# Fitting a nanobody to the thioesterase YbgC

A phenylalanine on a helix near the end of the chain is the landmark of this site on YbgC, an acyl-CoA thioester hydrolase from Planctomycetota. Every structure and binding outcome described here is computed, not measured.

Target sequence: MSTEHFPQNVTVDSNTTQIVPRYVETDQGGVVHHTVYPIYFEVGRTELLRDNGLAYSELEKAGVFFVVSDMTVKYRRPAFYDEKLLLITTCTKTTNARVEHHYELKRAETGVTLAEGTTTLACIDKQGKVCRMPEFMFPED

Starting nanobody: QLQLVESGGGLVQAGGSMRLSCAASRNIKSYVVGWHRQAPGKQRELVAKILLDIPKYADSVKGRFTISRDNTKNTVYLQMNSLKVEDTAVYYCAAARFMSSKAYWGQGTQVTVSS

This is the structural model for those sequences.
Amino acid sequence: MSTEHFPQNVTVDSNTTQIVPRYVETDQGGVVHHTVYPIYFEVGRTELLRDNGLAYSELEKAGVFFVVSDMTVKYRRPAFYDEKLLLITTCTKTTNARVEHHYELKRAETGVTLAEGTTTLACIDKQGKVCRMPEFMFPED
Amino acid sequence: QLQLVESGGGLVQAGGSMRLSCAASRNIKSYVVGWHRQAPGKQRELVAKILLDIPKYADSVKGRFTISRDNTKNTVYLQMNSLKVEDTAVYYCAAARFMSSKAYWGQGTQVTVSS
């Protein structure tokens, strides 16, 4: 049985993803390198979209593409090789052309926050120009 | 305000088929719409959902149930084939805007599968 990962709500604005840092993601001392966190963030927002019944690849087939226009990372405590982490990804704001996410990375064992971050995605067309997202993707109000 | 009304439930023999309908009070093109069910003594579970004509299914119903929508009638359907006794439940239609915390629910329709 491959999927207890079928979310129980028709839509969600947040998800939690487990991450276990691999050796290649760490420095000599087993500490996750500061440049790795955006990769973790991408995993989180990709899985959040999947929880809502879409994949970025499906949007791309429809001519809807996203690029990161802005990113922040705040490093609070080190994350270590082979420890269990929980990444909480939340979609915090959507406009007609941009999507904002917040990320919180926690040590699973203790619940302590290790890092936080944000991204802003801009919707672009096949020519690379900023465009409107499909109407269903942003709030009615 | 979005109102949802389920219909099409009833009694069916195992191995049979049934189609549920969920009629919406206004256009639902921009909504994620799903079917949930709750069997006696069990928690409510999502069995199928659809957004942009992209369906997703719980493993327990894959290959037997088909969700579809007709936006001109503001209606979402659940075609249930090869029904089993364990499919017996109250089936609820639910709808929400993409990544919204608010969902709208119907009152439910009973499906009973007899052996």

Numbering is sequential along each chain and follows no antibody scheme. The landmark is target F136, which all three binding loops touch at the start: CDR1 through S30, CDR2 through L51 and L52, and CDR3 through F98. The binder's framework lies against target F6 and Q8.

## CDR3 and the neighbourhood of target F136

Would the F98L variant be a stronger or a weaker binder? Stronger, the prediction says. In CDR3, the phenylalanine rests against target L49, N52, L54, F136 and M137. Leucine keeps N52, F136 and M137 and adds a backbone-to-backbone hydrogen bond with F136, perhaps because a smaller side chain lets the main chains approach. The change is kept.

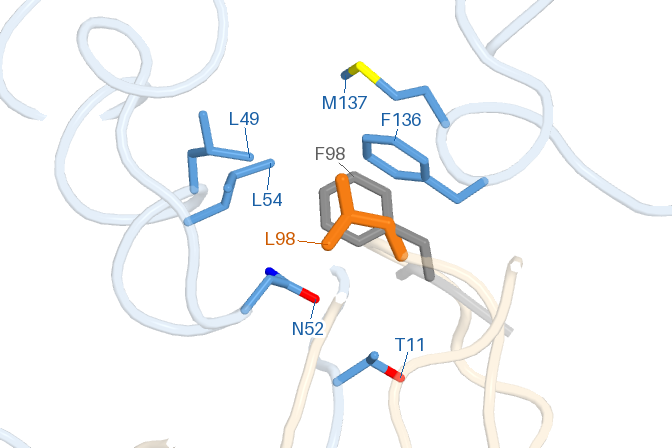
F98L beside target N52, F136 and M137, with the old side chain gray, the new one orange and target residues blue. Throughout, dashed lines are the polar contacts of just the one model drawn; the discussion ignores those that don't recur across predictions.

If you tried S30I+A96E, what would you anticipate? A steep predicted decline, and both changes are dropped. Binder S30 touches target F136 and A96 touches target T11, but the variant cannot be placed reliably on the target. Glutamate may be too large or too charged for alanine's space, though this pair alone cannot show that.

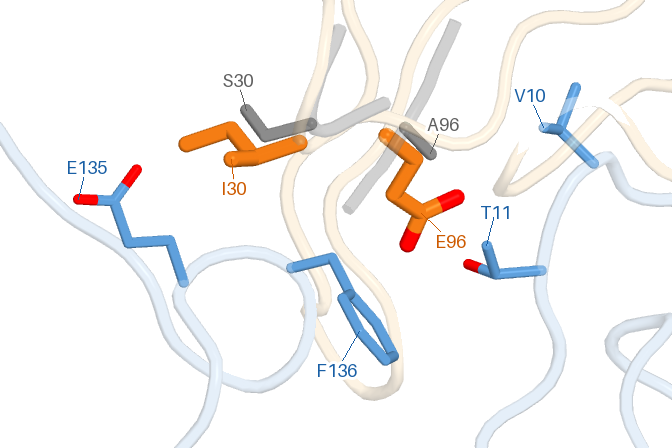
S30I and A96E with target V10, T11, E135 and F136.

Could M99Y cost the binder some of its grip? No, the modelled grip tightens greatly. This CDR3 methionine contacts target L48, L49 and C91. Tyrosine trades L49 for target T94 and V99 and retains a backbone hydrogen bond to target N52, so its ring probably fills this largely nonpolar pocket more fully. Elsewhere, binder S30 gains a hydrogen bond to target E135. The best design so far now carries F98L+M99Y.

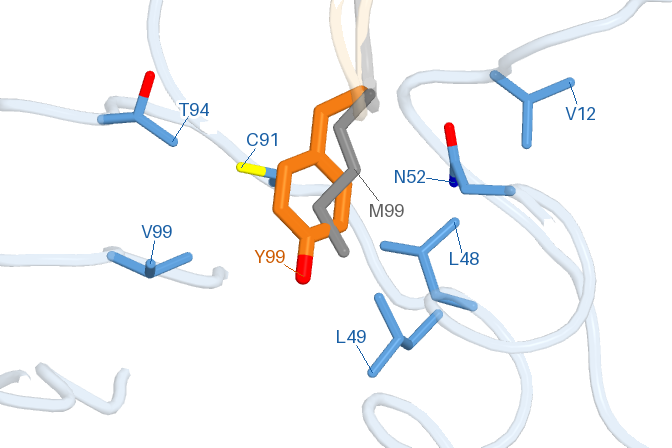
M99Y among target L48, L49, C91, T94 and V99.

## CDR1 beside target E135

Would S30I alone make a stronger or a weaker candidate? Neither; it is predicted to be equivalent and is not kept. Isoleucine touches target E135 but cannot make serine's hydrogen bond, and a few CDR3 contacts lapse. This tolerance points to A96E as the likelier cause of the earlier decline, although that pair was tried before M99Y.

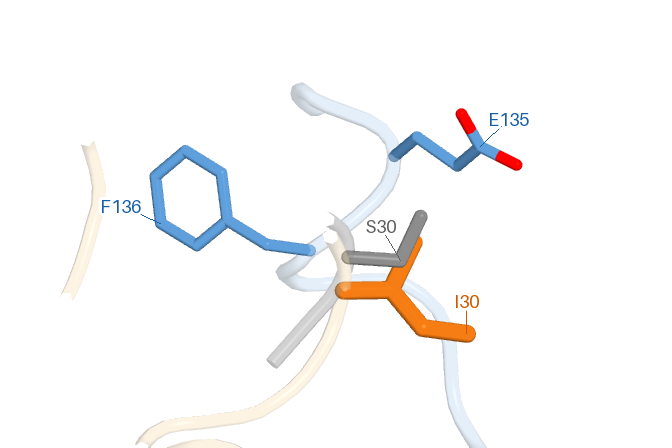
S30I next to target E135 and F136.

What would you expect from I28V+S30N? Essentially no change in computed binding, so neither is adopted. Binder position 28 has no lasting contact with the target as either isoleucine or valine. Asparagine at 30 leans on target E135 without the hydrogen bond, which again seems dispensable.

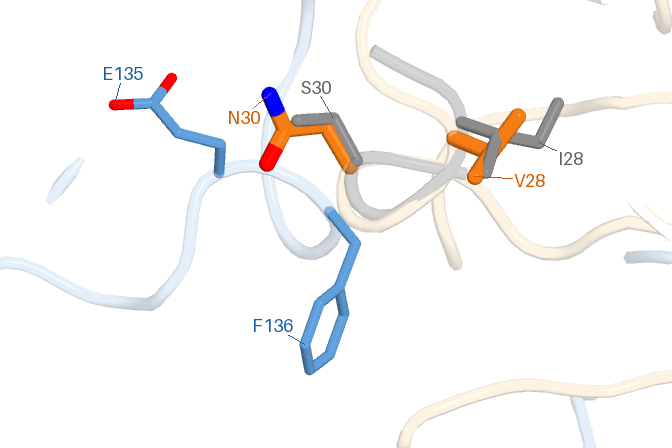
I28V and S30N with target E135 and F136.

## Across the three loops

Could K56R loosen the binder's hold? No, the predicted hold stays as before, and lysine remains. In CDR2, lysine touches target G53. Arginine also reaches target F6 and forms a salt bridge with target E58, while binder Y104 stops resting on target E140. The added contacts bring no clear gain, possibly because water competes for charged groups.

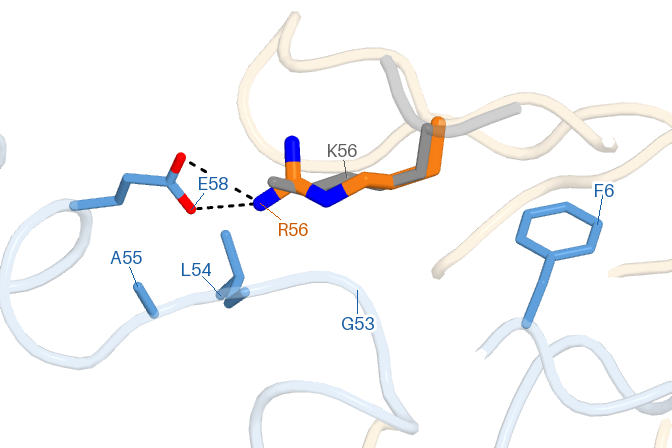
K56R near target F6, G53 and E58.

Is S100R a stronger or a weaker candidate? Weaker, by prediction, and it is set aside. The backbone of this CDR3 serine bonds to target T11. With arginine, that bond moves to target D13 and the side chain engages target T92, while binder R97 loses its hydrogen bond to the backbone of target F138. The long side chain may tug the loop from a better position.

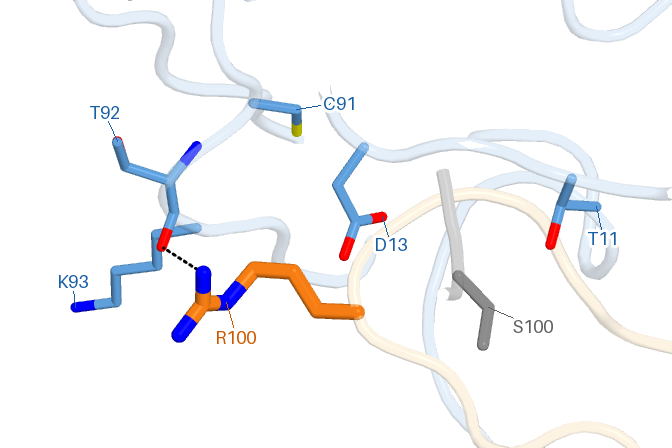
S100R with target T11, D13, T92 and K93.

If you tried S30N by itself, what would follow? Essentially no change in expected binding, and serine stays. As it did alongside I28V, asparagine replaces the hydrogen bond to target E135 with simple contact.

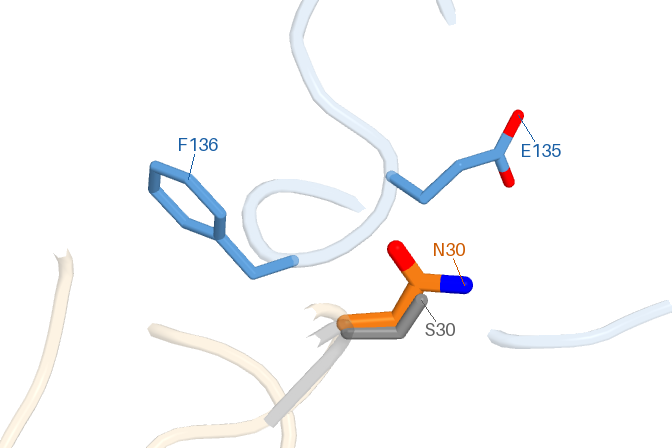
S30N beside target E135 and F136.

Could G34M cost the binder some grip? Yes, the modelled grip loosens, so glycine is retained. This CDR1 glycine only grazes target V10. Methionine presses against V10, but the nanobody shifts: despite new CDR2 contacts, binder V32, H36 and L46 lose their links to target T11, Q8 and F6, respectively. The added bulk seems to act as a wedge.

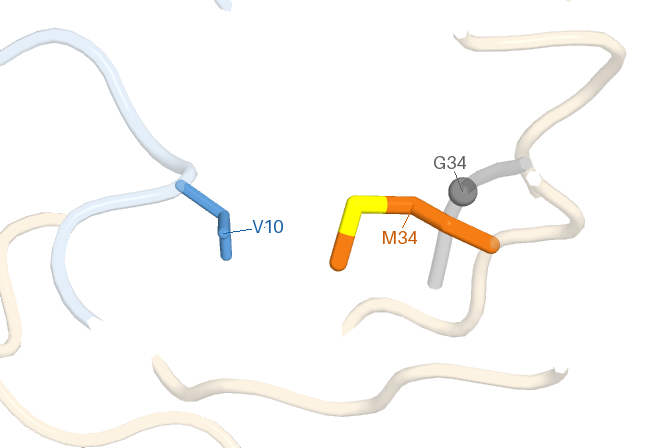
G34M against target V10.

Would S30N+S100R bind more strongly or more weakly? More weakly, the prediction suggests, and the pair is discarded. Binder N30 again touches target E135, while R100 exchanges target T11 for D13, T92 and K93. Binder Y99 loses its backbone bond to target N52. Since S30N alone is neutral and S100R alone unfavorable, arginine is the likely cause.

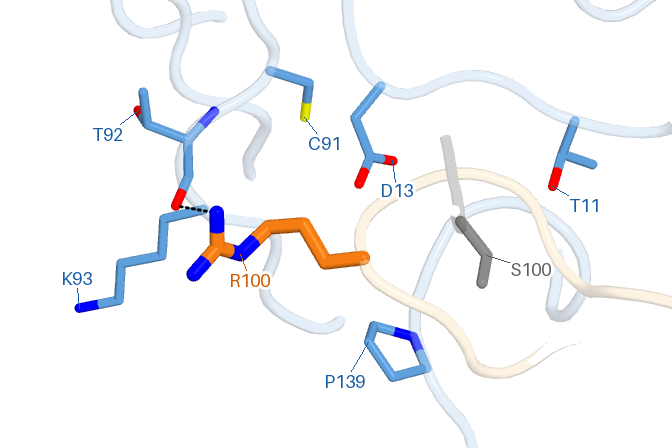
S100R with target T11, D13, T92, K93 and P139.

What would you anticipate from L51K+S100Y? A large predicted decline, with no dependable bound arrangement, and neither change survives. Binder L51 in CDR2 sits on target L54 and F136, a greasy surface that probably suits a charged lysine poorly. Tyrosine could also disturb the bond from binder position 100 to target T11. The two effects cannot be separated here.

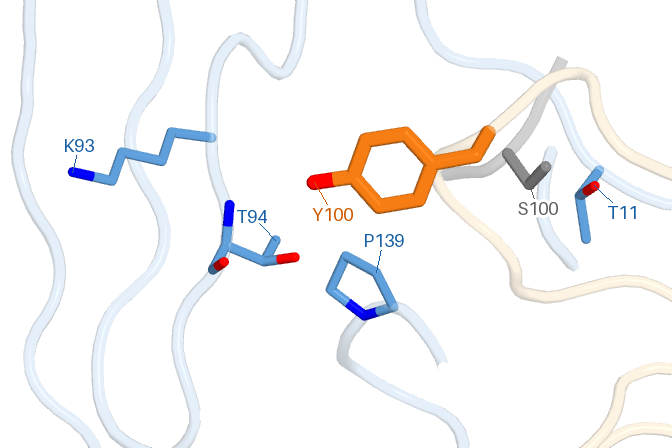
S100Y, with the variant laid onto the earlier design's pose, near target T11, K93, T94 and P139.

Could Y99R weaken the binder's hold? Yes, the computed hold loosens sharply, and tyrosine stays. Arginine makes a salt bridge with target D13 and hydrogen bonds to target C91, T92 and T94, but gives up the ring's contacts with target L48 and V99. Binder S100 also loses its bond to target T11. New polar links apparently cannot replace nonpolar filling of this pocket.

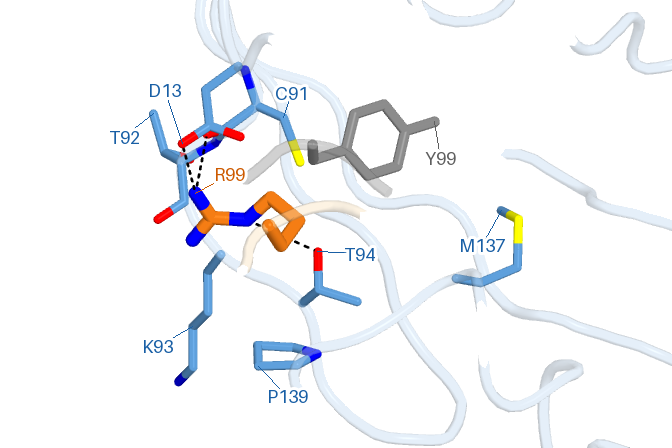
Y99R among target D13, C91, T92 and T94.

## CDR2 and the flanks of CDR3

Would L51V+K56R be a stronger or a weaker candidate? Stronger, as modelled, and both changes join the best design so far. Valine keeps leucine's contacts with target L54 and F136, arginine again adds target F6 and E58, and binder L52 now reaches target L59 and A62. The shorter valine may let CDR2 settle against that helix. K56R alone is neutral, so L51V appears to matter, either by itself or together with arginine.

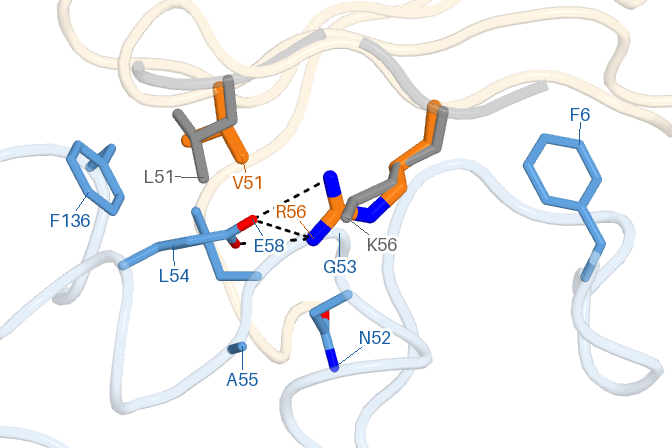
L51V and K56R with target F6, L54, E58 and F136.

If you tried Y104T, what would you expect? Essentially no change in predicted binding, and it is not carried forward. This CDR3 tyrosine lies against target E140 and hydrogen-bonds to it, whereas threonine makes no persistent contact. Binder R97 gains contact with target F138, which may compensate, or the tyrosine may simply contribute little.

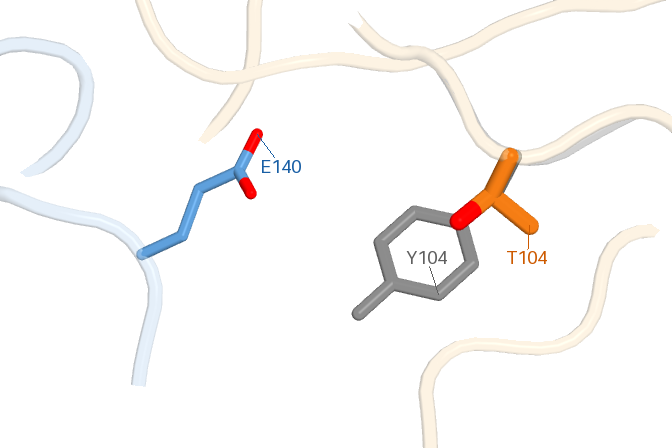
Y104T near target E140.

Could S30Y+A94Y cost the binder some grip? Yes, the predicted grip loosens greatly, and both are rejected. Binder Y30 spreads over target E135 and E140 without serine's hydrogen bond, and its neighbour Y31 loses E140. At the base of CDR3, Y94 presses on target V10, which alanine only brushes, and binder V32 loses V10. Either ring may crowd out an existing contact, but neither is tried alone.

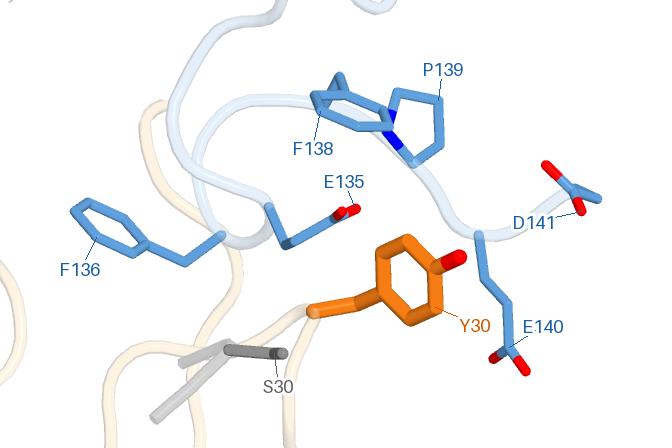
S30Y with target E135, F136 and E140.

## The whole interface

The best design overall is L51V+K56R+F98L+M99Y, predicted to bind far better than the starting nanobody.

Final sequence: QLQLVESGGGLVQAGGSMRLSCAASRNIKSYVVGWHRQAPGKQRELVAKIVLDIPRYADSVKGRFTISRDNTKNTVYLQMNSLKVEDTAVYYCAAARLYSSKAYWGQGTQVTVSS

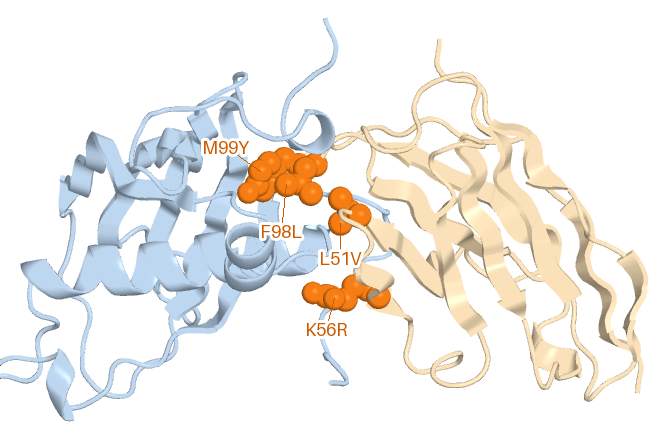
The final complex, with the target pale blue, the binder pale orange and the side chains that differ from the start as orange spheres.

What does this target want from a binder? The predictions favor well-fitted, largely nonpolar side chains at the centre. In CDR3, that means tyrosine at 99, among target L48, C91, T94 and V99, and leucine at 98, beside target F136. In CDR2, they favor valine at 51 paired with arginine at 56, while L52 covers the patch formed by target L54, L59 and A62.

Around this core, the modelled interface uses hydrogen bonds from binder H36, K49 and R97 to the target's backbone, though these positions are never varied. Binder positions 28, 30 and 104 tolerate the small and medium side chains tried there.

The predictions favor keeping the binder's G34 and S100 and avoiding arginine at 99. Less certainly, since the evidence comes from pairs, they discourage charge at 51 or 96 and tyrosine at 30, 94 or 100. Added contacts alone promise little, especially when they displace those the binder already makes along target F6 to T11.